The starting design is a nanobody (VHH) modelled against a thioredoxin family protein from the TACK group of archaea. It sits across a short helical segment and the neighbouring loops, using framework residues as well as its CDRs. All structures here are predictions, and every effect on binding is computed from them rather than measured.

Target sequence: MKAKKLIIVSADWDPLHKKLVKVAQKISAEYNLEIEELKEDWIFLTKYGEKDELGGADIPQIFLELKNGKIIHIMTKMPISEQGKIDEEKAIKILKEKIESILREKT

Starting nanobody: EVQLVESGGGLVQPGGSLTLSCAASGFFFSELAVAWYRQAPGKKRELVAYIVFDGSFYYMKSVKGRFTISRDNAKNSVYLQMNSLRAEDTAVYYCAAQTEAIPGLYWGQGTLVTVSS

Numbering is sequential along each chain and follows no antibody scheme. Binder Y37, L47, Y50 and Q98 surround target W42, with Q98 also hydrogen bonding to the backbone of target E40, W42 and I43. Binder A33, F53 and E100 cover target I43, and E100 forms a salt bridge with target K47. CDR2 lies over target T46 and reaches the target loop at G56, A57 and D58. Each trial is built on and compared with the reference, the best design so far.

## Trial 1: V52Y

The CDR2 replacement V52Y is predicted to be strongly deleterious. Valine rests against target T46, whereas the tyrosine variant cannot be placed reliably on the target. The space beside the helix probably suits a compact side chain better than a large ring.

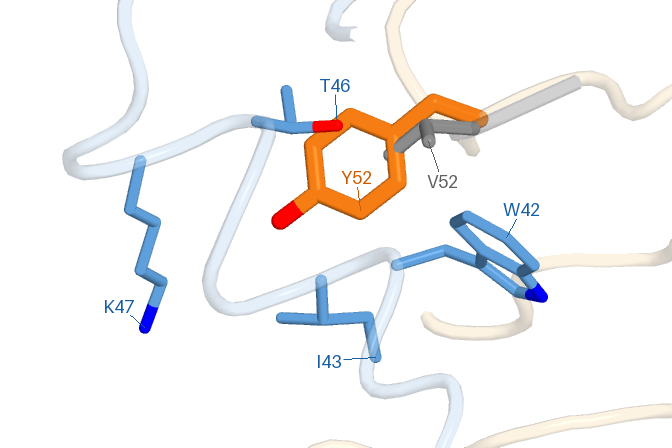
V52Y beside target W42, I43, T46 and K47, with the old side chain in gray, the new one in orange and target residues in blue. Each close-up shows one of several predicted models, with close polar atoms joined by dashes; some don't hold up in repeat predictions, and the text doesn't count them.

## Trial 2: S56N

With S56N in CDR2, the modelled interface improves, and this variant becomes the reference. The residue's contact moves from target T46 to G55. Binder F57 gains packing against target L54 and a backbone hydrogen bond with target G56, which binder Y50 now also touches. Closer engagement of this loop appears to outweigh the lost packing between binder Q98 and target W42.

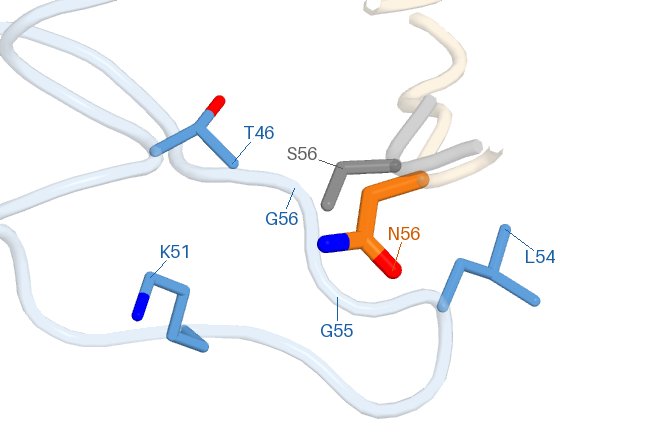
S56N with target T46, K51, L54, G55 and G56.

## Trial 3: L105F

The CDR3 variant L105F is predicted to bind more weakly. Leucine touches target E40, and phenylalanine reaches target W42 as well. However, binder Y50, N56 and Y59 lose contacts along the target loop from L54 to G56, suggesting that accommodating the ring disturbs CDR2.

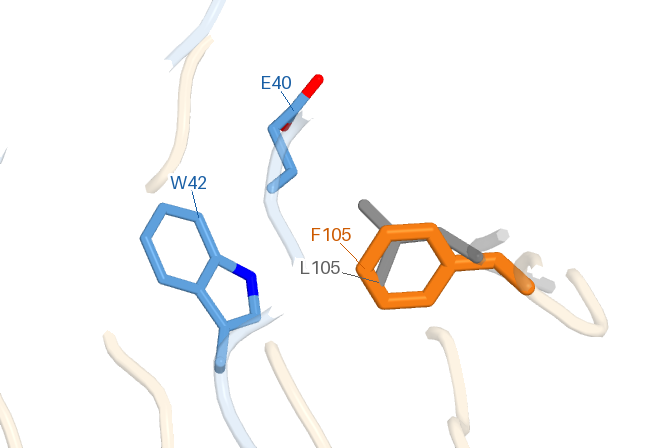
L105F with target E40 and W42.

## Trial 4: T99H

T99H, also in CDR3, is predicted to be deleterious. Both side chains only graze target I43, so the effect seems indirect. Binder K64 gains a salt bridge with target D52, but the bridge from binder E100 to target K47 disappears, along with some CDR2 packing on target G55 and G56.

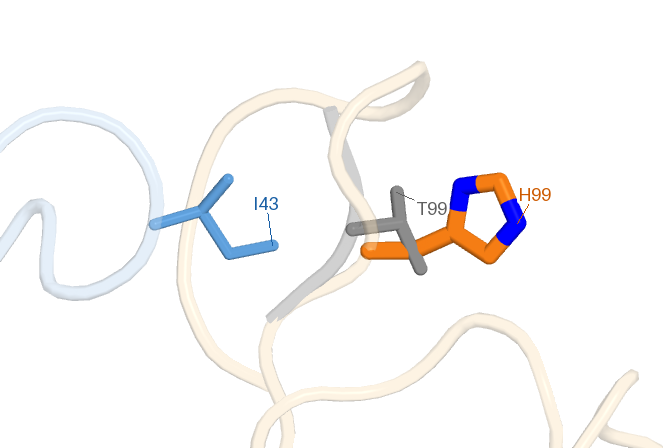
T99H beside target I43.

## Trial 5: Y50S+F57R

The modelled interface deteriorates sharply with the CDR2 pair Y50S+F57R. In the reference, Y50 lies against target W42 and G56 and hydrogen bonds to the backbone of target A57, while F57 pairs its backbone with target L54 and G56. The variant yields no dependable binding geometry. Losing the tyrosine ring is a plausible cause, although the two replacements cannot be separated.

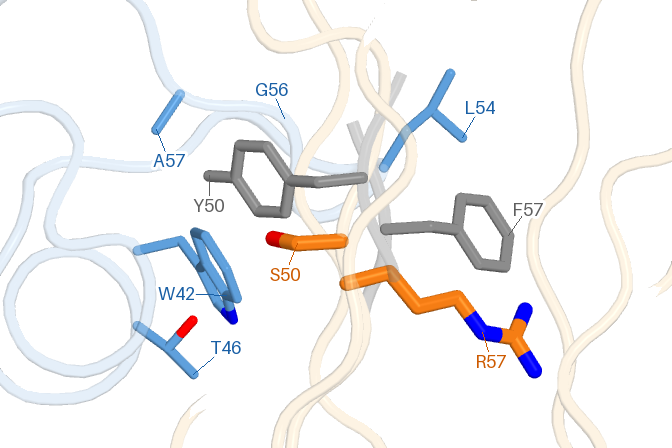
Y50S+F57R with target W42, T46, L54, G56 and A57.

## Trial 6: L105Y

L105Y is predicted to be strongly deleterious. Leucine contacts target E40, but the tyrosine complex is too uncertain for its contacts to be read. Together with L105F, this suggests that the position tolerates aromatic bulk poorly.

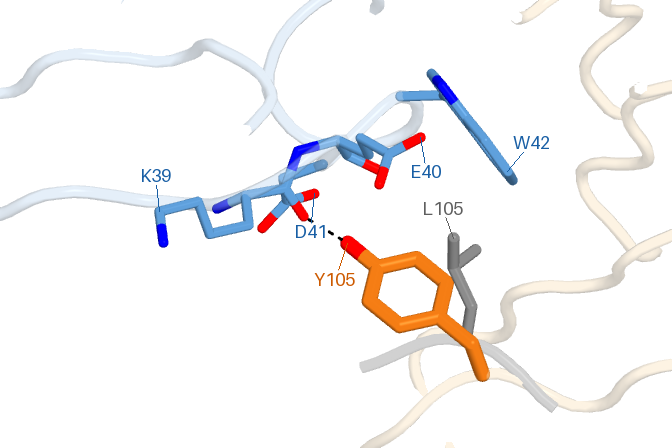
L105Y near target K39, E40, D41 and W42.

## Trial 7: Q98M

With Q98M in CDR3, the nanobody is predicted to bind much more weakly. The reference glutamine hydrogen bonds to target D41 and to the backbone of target W42 and I43. Methionine is similar in length but lacks the amide, which may explain why no convincing complex emerges.

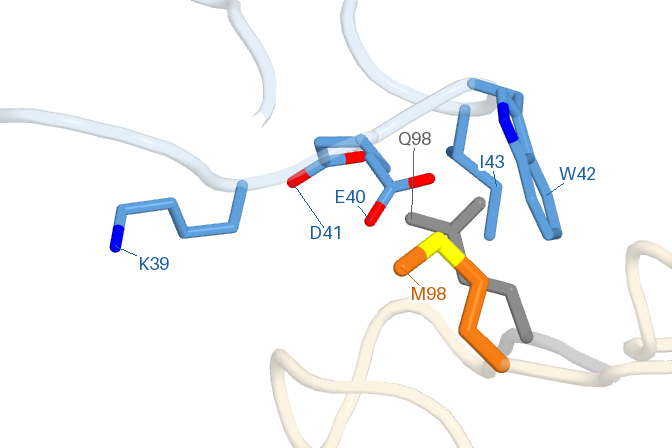
Q98M beside the target segment from K39 to I43.

## Trial 8: Y50M

Y50M makes the modelled interface deteriorate severely, leaving the nanobody without a reliable placement. Methionine remains hydrophobic, but offers neither a flat ring for target W42 nor a hydroxyl for the backbone of target A57. Hydrophobicity alone thus seems insufficient at this CDR2 position.

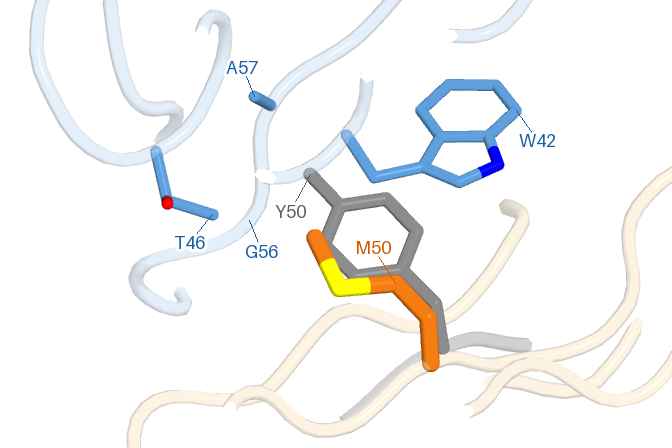
Y50M with target W42, T46, G56 and A57.

## Trial 9: E31Y+Y58N

E31Y+Y58N is predicted to be strongly deleterious. In CDR1, position 31 loses a marginal contact with target I43. In CDR2, N58 still touches target G56 and A57 and bonds to the latter's backbone, but gives up the tyrosine's packing and hydrogen bond with target D58. Binder Y50, N56 and F57 also lose loop contacts. The ring at 58 may help to seat CDR2, though E31Y could share the blame.

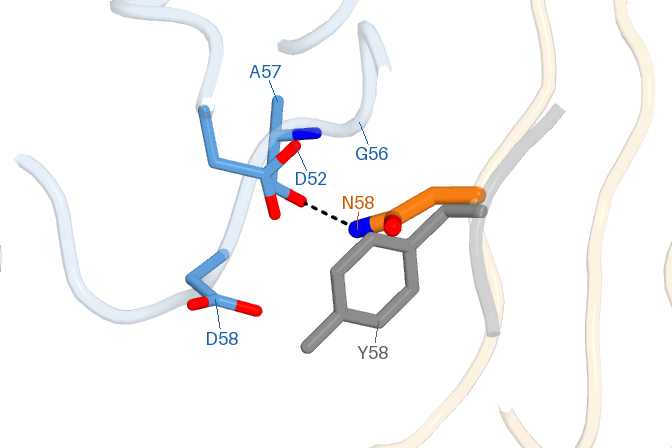
Y58N with target D52, G56, A57 and D58.

## Trial 10: E31D+F57N

The variant E31D+F57N is predicted to bind more weakly. Position 31 remains at the fringe of target I43. N57 only brushes target G55 and G56, losing the phenylalanine's packing on target L54 and its backbone bonds to the loop. Asparagine may favour a different local backbone shape, but its effect is not isolated.

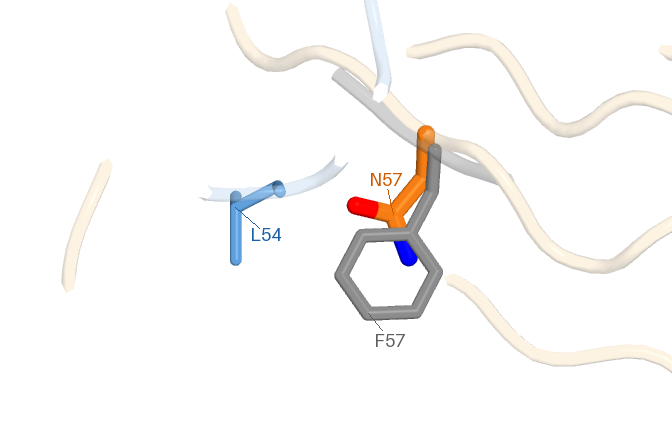
F57N beside target L54.

## Trial 11: V34M+N56S+F57T

V34M+N56S+F57T is predicted to be beneficial and is carried forward as the reference. Position 34 in CDR1 makes no stable target contact in either form, and the restored S56 keeps the contact with target G55. T57 gives up packing on target L54 yet retains the backbone bonds to target L54 and G56. Threonine favours extended backbones and may support this pairing, although the contacts neither explain the gain nor assign it to one replacement.

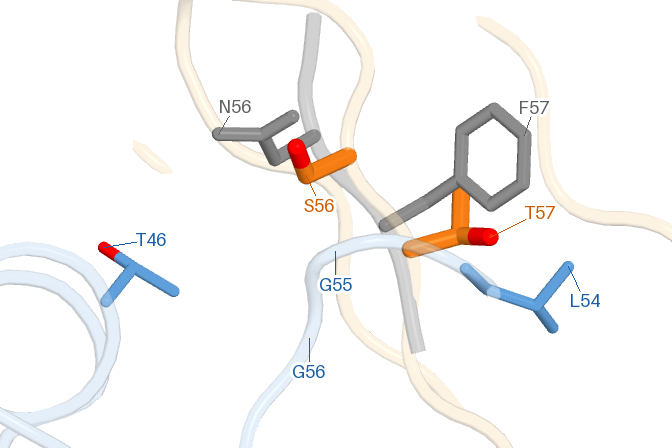
N56S+F57T with target T46, L54, G55 and G56.

## Trial 12: F28T+G104P

F28T+G104P, in CDR1 and CDR3 respectively, is predicted to be neutral, and the reference stands. Neither position engages the target steadily before or after replacement. Elsewhere, binder K44 gains a contact with target W13, while binder Y50 loses one with target T46.

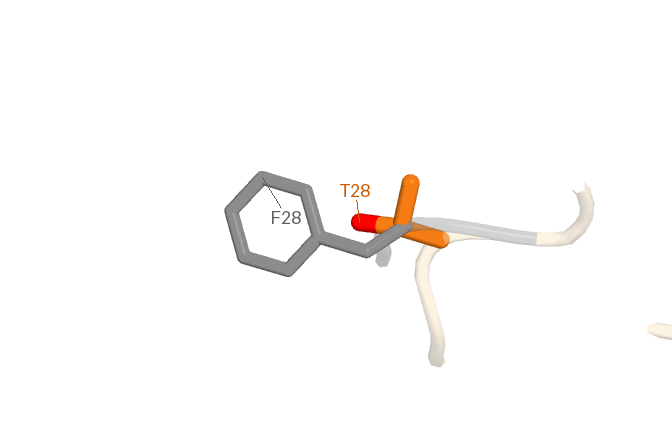
F28T, with no target residue near enough to be drawn.

## Trial 13: Q98R

With Q98R, the modelled interface deteriorates. Arginine forms a salt bridge with target D41 and lies along target W42 and I43, but loses the glutamine's hydrogen bonds to their backbone. Binder A33 and A35 now meet target W42, while binder L47 leaves it. The new charge pair apparently cannot make up for the amide's backbone bonds.

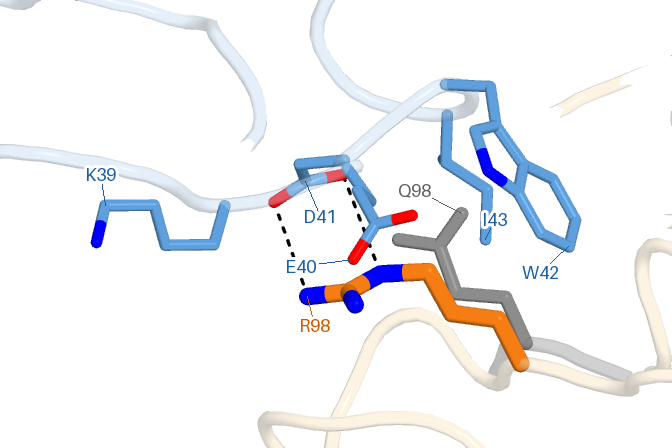
Q98R beside the target segment from K39 to I43.

## Trial 14: S56L+T99W+L105N

S56L+T99W+L105N is predicted to bind far more weakly. In the reference, S56 touches target G55, while T99 and L105 make only glancing contact with target I43 and E40 respectively. The variant has no trustworthy docked structure. Added bulk at 56 or 99, or polarity at 105, could each contribute.

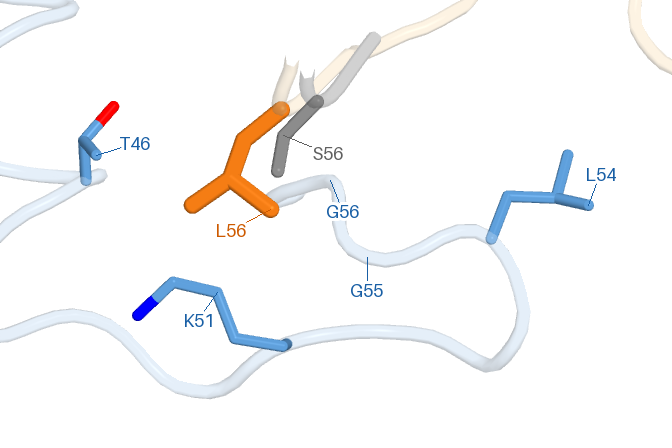
S56L with target T46, K51, L54, G55 and G56.

## Trial 15: Q98L

Q98L is predicted to be strongly deleterious. Leucine fits against target D41, W42 and I43, but its side chain cannot hydrogen bond to them. Binder Y37 also loses its bond to target W42, and binder Y50 its packing on target T46 and G56. As with methionine and arginine, the likely deficit is the missing amide.

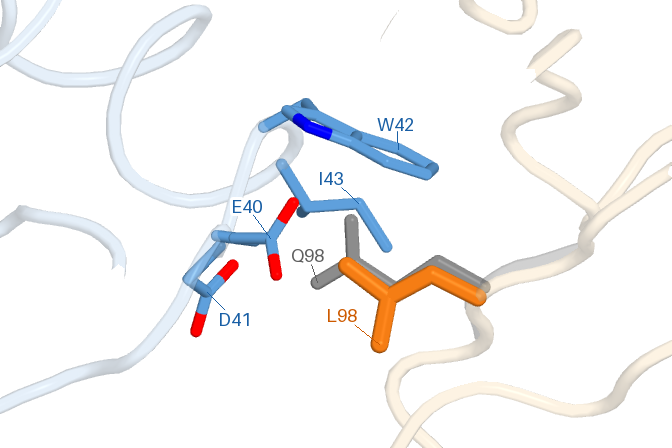
Q98L with target E40, D41, W42 and I43.

## Trial 16: Y58F+I102N

Y58F+I102N is predicted to bind more tightly and becomes the reference. F58 loses the hydrogen bond to target D58 but covers target G56 in addition to A57 and D58, suggesting that the ring matters more than the hydroxyl. Binder K44 and M60 gain contacts with target W13, and binder Q98 trades its bond to target D41 for one to the backbone of target E40. Position 102 in CDR3 has no persistent target contact, but an indirect contribution cannot be excluded.

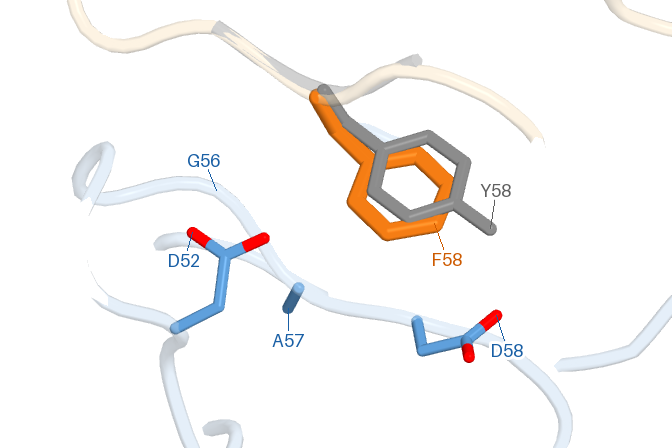
Y58F with target D52, G56, A57 and D58.

## The resulting design

The best design overall is that of trial 16. It differs from the start by V34M+F57T+Y58F+I102N and is predicted to bind much more tightly, with a confidently modelled interface.

Final nanobody: EVQLVESGGGLVQPGGSLTLSCAASGFFFSELAMAWYRQAPGKKRELVAYIVFDGSTFYMKSVKGRFTISRDNAKNSVYLQMNSLRAEDTAVYYCAAQTEANPGLYWGQGTLVTVSS

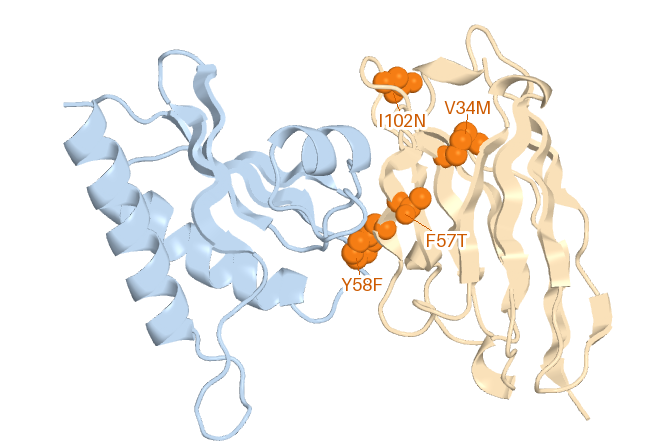
The whole final complex, with the target in pale blue, the binder in pale orange and the side chains that differ from the start as orange spheres.

Against this target, the predictions favour a binder that encloses the helix's hydrophobic side chains while satisfying nearby backbone groups. Glutamine at binder position 98 bonds to the backbone around target W42 and I43, and tyrosine at 50 links that helix to the loop. Binder Y37 and L47 meet target W42, and binder A33, F53 and E100 meet target I43, although these binder positions were not varied. Along target T46 and the loop from L54 to D58, the preferred CDR2 has a compact valine at 52, serine or asparagine at 56, a residue such as threonine that preserves backbone pairing at 57, and an aromatic ring at 58. The predictions disfavour aromatic bulk at binder positions 52 and 105, histidine at 99, and any exchange of the amide at 98 or the tyrosine at 50 for merely hydrophobic packing.